The target is inosine-5'-monophosphate dehydrogenase from Sulfuracidifex, possibly a single domain of it.

Target sequence: MDQHYISRKVIVAKPSDLLVDSAKDMSLLNISALAVVDEKGRMIGILTERDITRAAADGNLNSTVADYMTKDVIGIDASADLQDAARLMIDKGIRHLPVTDKGKVVGIISIRDIAKAIIQI

Starting nanobody, numbered sequentially along the chain: QVQLQESGGGLVQPGGSLRLSCAASGSISSFDFMGWYRQAPGKQRELVAAILSDGGTQYADSVKGRFTISRDNAKNTVYLQMNSLKPEDTAVYYCTANGVLAGGKYWGQGTQVTVSS

Folding the sequences together gives this model.
């Protein structure tokens, strides 16, 4: 997978962070996902705009990142092609995948990133 | 672990300028995001300016056109140039650095900016 298509804006959140503060960060930075890391810097979840939407629907925006993050993080290896990434997103009903290289998260690819790659922008 | 040290705060008259500095103990090129938050008494902490690893910048509407964030990778330092300061800009300003590859989210101790006649 060409690194040009991987979002390098891998911004982190802590599980104890407030959802409202995370939403403000995502809005200001124009990003759709945050990597949730533990005290050792290990990725333990992902928080997306979809999760913020669910929290708003529940009336729980004063809750924490831990309460709404996706804990079973599905990633894809950096050597995989874009079609494999797109198929995985469709099969799992998700729009963002952490990209790993040698077992470490190096970025996030979104369905929008895949679309950009197809039309070469 | 990365340490962040702010400097450059102080007292300034309305319409004045200040330049905040944030020196990092290690290379800043490993962070996906560096930025400035501020917190006024009795208010929530807010992100006011950010610089991303690709060099892109983002600003809160309240400071757009008046504040400029920049970085010097050789000095491992991020700057916030604050012009046309208003009393509403009075706050403690915190430097932050953030990134998965850098191993987390880091904060400085804060520097006070007071805009008062």

All structures and binding effects described here are computed predictions, not laboratory measurements.

What does N98E do in CDR3, where Asn98 packs against target Ile11 and Val12 and hydrogen-bonds to the Val12 backbone?

Result: Predicted affinity is far lower, and the model cannot place the variant reliably. A longer, charged side chain may suit neither the backbone bond nor its nonpolar surroundings.

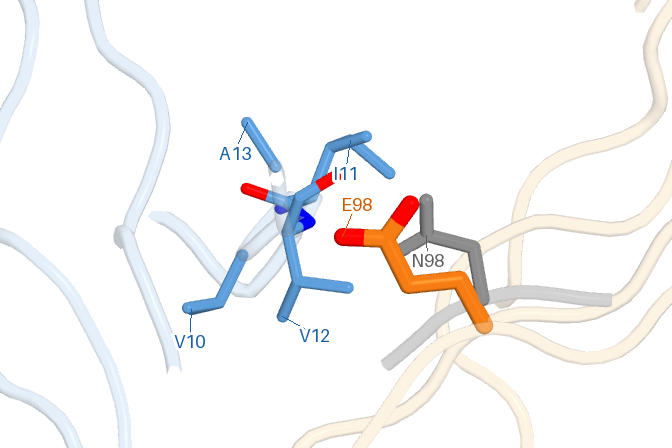
N98E laid onto the earlier design's pose near target Val10 to Ala13, with the old side chain gray, the new one orange and target residues blue. Throughout, dashed lines are the polar contacts of just the one model drawn; some don't hold up in repeat predictions, and the text doesn't count them.

How does G103L fare, replacing a CDR3 glycine that only grazes target Gly41?

Result: It ranks worse, with an uncertain pose. The loop may need glycine's flexibility or small size.

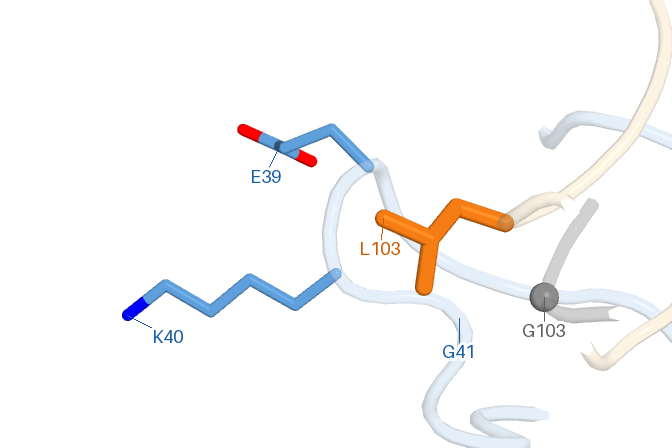
G103L near target Glu39, Lys40 and Gly41.

What happens when F33I and L52D are combined? CDR1's Phe33 packs against target Ile11 and Leu29, and CDR2's Leu52 against target Lys9.

Result: The pair is expected to reduce affinity, and no dependable pose emerges. Lost nonpolar packing is plausible, but neither substitution can be singled out.

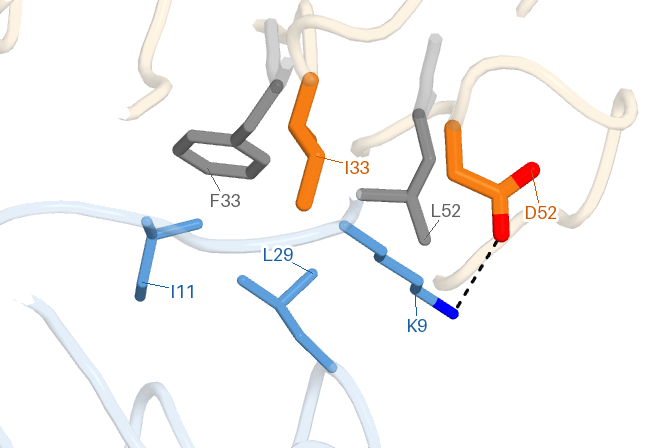
F33I and L52D with target Lys9, Ile11 and Leu29.

What follows from L101P in CDR3, where Leu101 rests against target Val106?

Result: Predicted affinity is about unchanged, and the baseline stays. Pro101 makes no lasting contact, while binder Asp54 gains a salt bridge to target Lys9. The Val106 contact may be dispensable, or its loss offset.

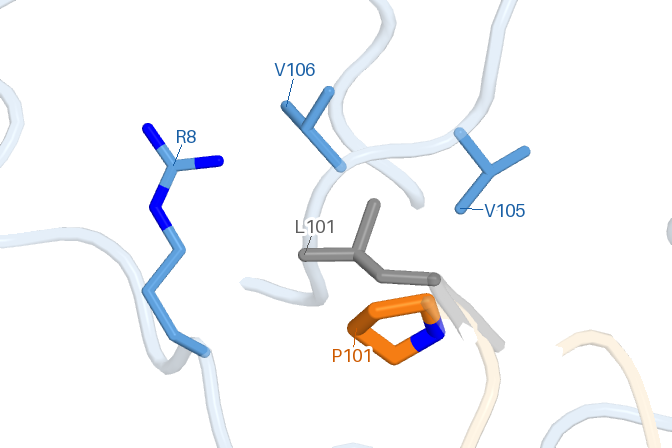
L101P near target Arg8, Val105 and Val106.

How does threonine perform in N98T, replacing the asparagine that bonds to the target's Val12 backbone?

Result: The predicted effect is strongly negative, and the pose is unresolved. Threonine is polar too, but its short, branched side chain probably cannot reproduce the amide's geometry.

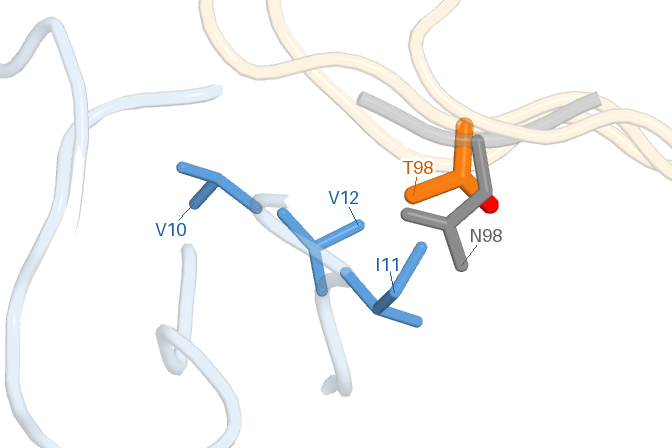
N98T beside target Val10, Ile11 and Val12.

What is the effect of K105H, at a CDR3 lysine that forms a salt bridge with target Asp17?

Result: The variant is predicted to bind more weakly and has no reliable pose. Histidine, shorter and mostly uncharged, is probably a poor partner for the aspartate.

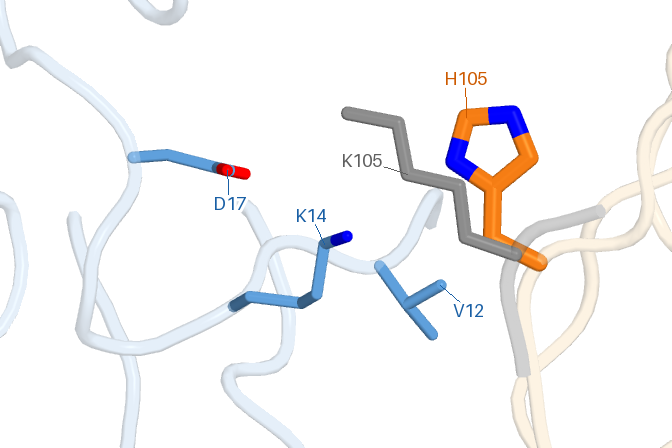
K105H with target Val12, Lys14 and Asp17.

What does L101M bring to the leucine's contact with target Val106?

Result: It ranks about level with the baseline and is not adopted. Met101 also packs against Val106, as might be expected of another nonpolar side chain of similar size.

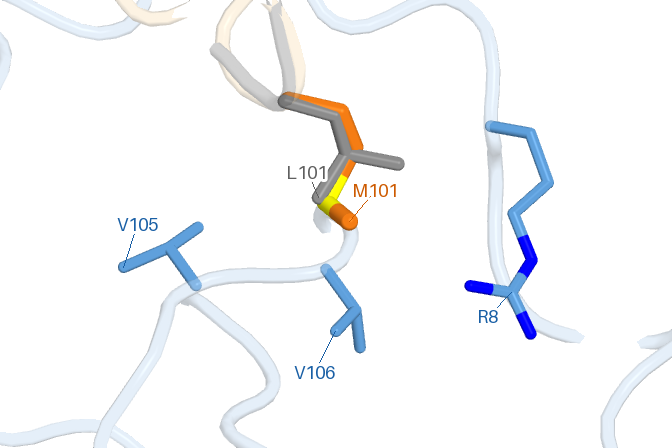
L101M near target Arg8, Val105 and Val106.

How does N98H behave where Asn98 meets target Ile11 and Val12?

Result: Predicted affinity is much lower, with no trustworthy placement. Histidine can form hydrogen bonds, but its ring may not fit where the amide does.

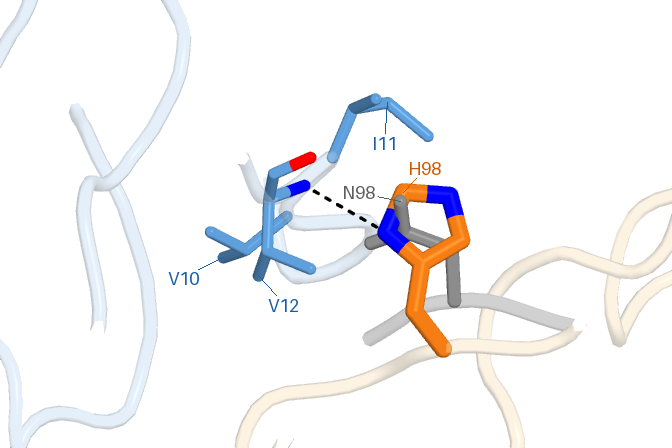
N98H beside target Val10, Ile11 and Val12.

What comes of G99D in CDR3, where Gly99 lightly brushes target Val10 and Val12?

Result: The predicted effect is negative, and the pose is in doubt. An added side chain, especially a charged one, may crowd these valines or strain the loop.

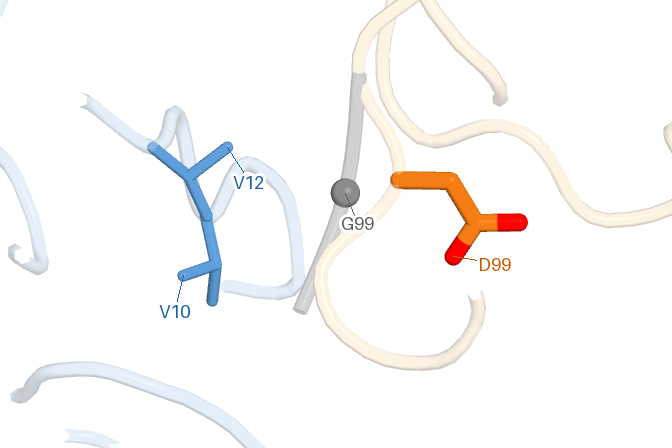
G99D with target Val10 and Val12.

What do G99Q and V100A do together? Gly99 skims target Val10 and Val12, while Val100 packs against both and against target Val105.

Result: The variant ranks far worse and cannot be placed with confidence. Crowding at 99, lost packing at 100, or both could be responsible.

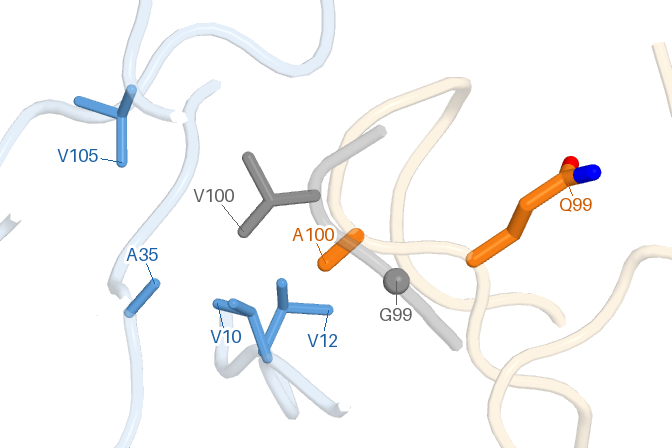
G99Q and V100A with target Val10, Val12, Ala35 and Val105.

How does nonpolar isoleucine fare in N98I, given that Asn98 both packs against target Ile11 and Val12 and bonds to the latter's backbone?

Result: It is expected to reduce affinity sharply, and the pose is unreliable. Isoleucine's side chain cannot hydrogen-bond, which suggests that nonpolar character alone is insufficient here.

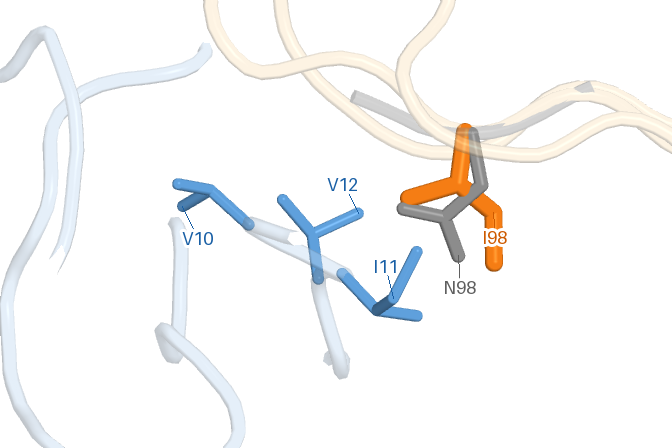
N98I laid onto the earlier design's pose beside target Val10, Ile11 and Val12.

What happens with D32S and F33Y in CDR1? Asp32 lies against target Val10, and Phe33 against target Ile11 and Leu29.

Result: Predicted affinity is higher, and this variant becomes the baseline. Ser32 hydrogen-bonds to the Val10 backbone, while Tyr33 retains the packing on Ile11 and Leu29. Trading a charge for a backbone bond may help, but the contributions cannot be separated.

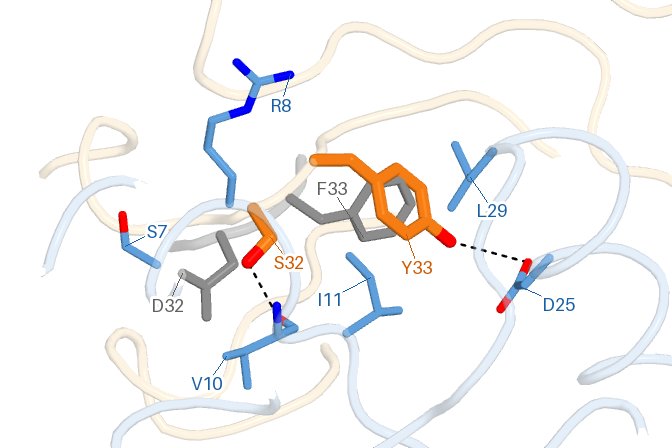
D32S and F33Y with target Ser7, Arg8, Val10, Ile11, Asp25 and Leu29.

What does a negative charge do in L101E, replacing the leucine that touches target Val106?

Result: The substitution is expected to enhance affinity and joins the baseline. Glu101 has no persistent target contact, so the contacts do not explain the gain. As with proline, packing on Val106 appears unnecessary.

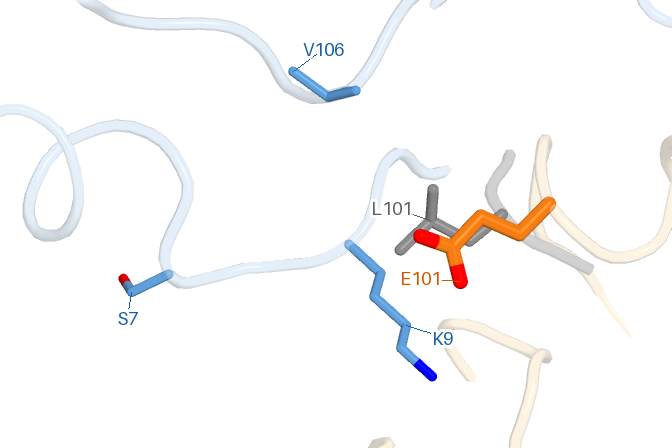
L101E near target Ser7, Lys9 and Val106.

What is the effect of K105F, now that Lys105 forms salt bridges with target Asp17 and Asp25?

Result: The variant is predicted to bind far more weakly. Phe105 packs against target Val12 and Lys14 instead. Binder Tyr33 loses a hydrogen bond to Asp25, and binder Arg45 a backbone hydrogen bond with target Lys24. New packing, including binder Arg45 on target Asp21 and binder Leu47 on Asp25, apparently cannot replace the charge pairing.

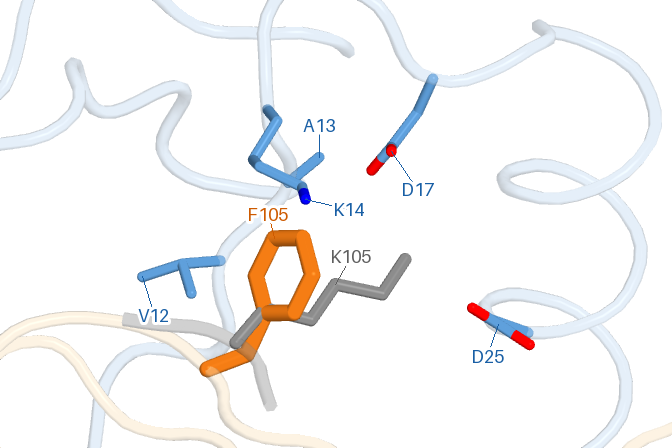
K105F with target Val12, Ala13, Lys14, Asp17 and Asp25.

How does Y33R fare, where Tyr33 packs against target Ile11 and Leu29 and, in this baseline, hydrogen-bonds to target Asp25?

Result: It ranks much worse, without a settled pose. Arginine could in principle pair with Asp25, but the nonpolar neighbors probably favor an aromatic ring.

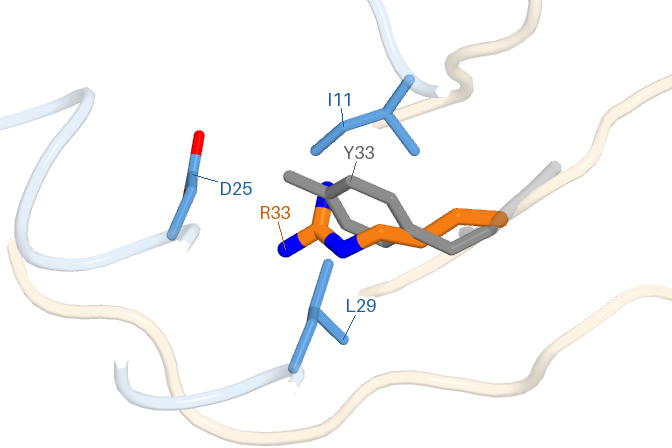
Y33R with target Ile11, Asp25 and Leu29.

What follows from combining A50M and N98F? CDR2's Ala50 makes only glancing contact with target Leu28 and Leu29, while Asn98 bonds to the target's Val12 backbone.

Result: Predicted affinity is far lower, and the placement is uncertain. Earlier variants make the loss of Asn98 a likely cause, but the effect of Met50 remains unknown.

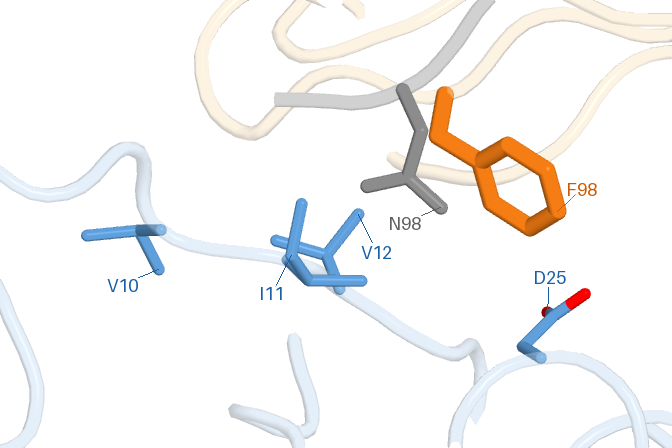
N98F with target Val10, Ile11, Val12 and Asp25.

What does S32N change, where Ser32 packs against target Lys9 and bonds to the target's Val10 backbone?

Result: The predicted effect is negative. Asn32 keeps these interactions and adds packing on Val10, while binder Gln58 loses contact with target Leu28. The larger side chain may shift the binder, although the contacts give no clear explanation.

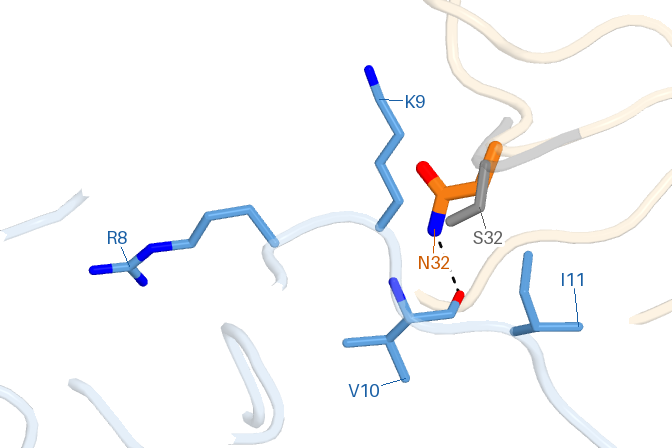
S32N with target Arg8, Lys9, Val10 and Ile11.

What does A102I do at a CDR3 alanine with no consistent target contact?

Result: The variant is predicted to bind far more tightly and becomes the baseline. Ile102 itself only brushes target Glu39. Binder Val100 moves from target Val10 to target Gly41 and Val105, binder Trp107 gains packing on target Asp21, and binder Arg45 loses its backbone hydrogen bond with target Lys24. The benefit is probably indirect, with the branched side chain reshaping the loop.

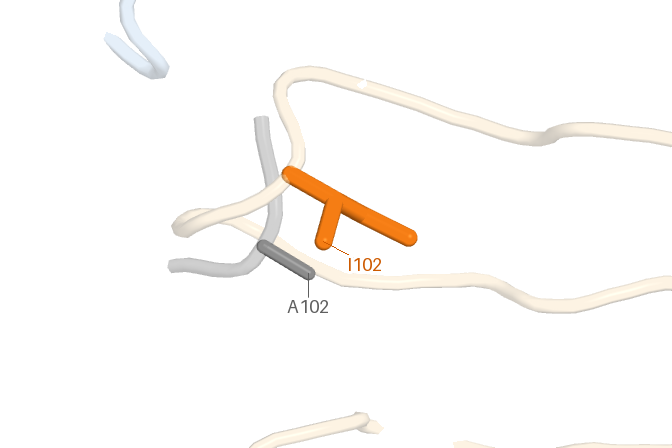
A102I, with the old binder laid onto the new pose and no target residue close enough to be drawn.

How do N98Y and V100S fare together? Asn98 still engages target Ile11 and Val12, and Val100 now packs against target Gly41 and Val105.

Result: The pair is expected to reduce affinity greatly, and no credible pose is found. Losing the amide and losing valine's nonpolar surface could each contribute.

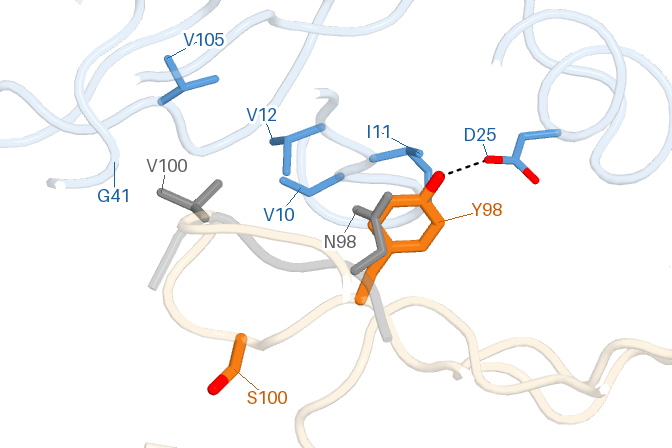
N98Y and V100S with target Val10, Ile11, Val12, Asp25, Gly41 and Val105.

The best design overall carries D32S, F33Y, L101E and A102I. It ranks far better than the starting nanobody, and its interface is predicted with confidence.

Final sequence: QVQLQESGGGLVQPGGSLRLSCAASGSISSFSYMGWYRQAPGKQRELVAAILSDGGTQYADSVKGRFTISRDNAKNTVYLQMNSLKPEDTAVYYCTANGVEIGGKYWGQGTQVTVSS

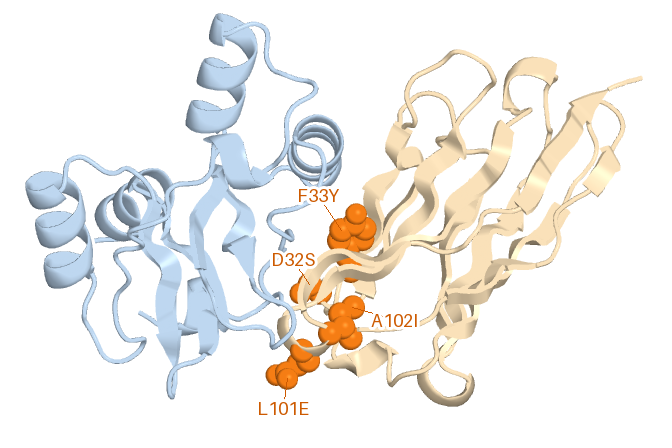
The final complex, with the target pale blue, the binder pale orange and side chains that differ from the start shown as orange spheres.

The predictions favor a binder that hydrogen-bonds to the backbone of the target loop from Lys9 to Val12. Binder Ser53 engages Lys9, Ser32 engages Val10, and Asn98 engages Val12. Position 98 appears to need asparagine's compact amide, since every replacement tried ranks far worse, and serine is preferred to asparagine at 32.

On the target's helical surface, the predictions favor nonpolar packing combined with partners for the acidic residues. Binder Tyr33 offers both, covering Ile11 and Leu29 while bonding to Asp25. Binder Lys105, which ends up paired with Asp25, appears to need its positive charge. The framework also takes part: Tyr37 bonds to target Asp25 and the Asp21 backbone, Arg45 and Trp107 meet Asp21, and Leu47 joins CDR2's Gln58 against Leu28. Binder Asp54 pairs with target Arg8.

Within CDR3, the predictions favor keeping glycine at 99 and 103, with glutamate at 101 and isoleucine at 102, even though these last two hardly touch the target. Valine at 100 supplies packing, but is never tested alone. The changes to avoid are replacing Asn98, removing the charge at 105, losing the aromatic ring at 33 and enlarging those loop glycines.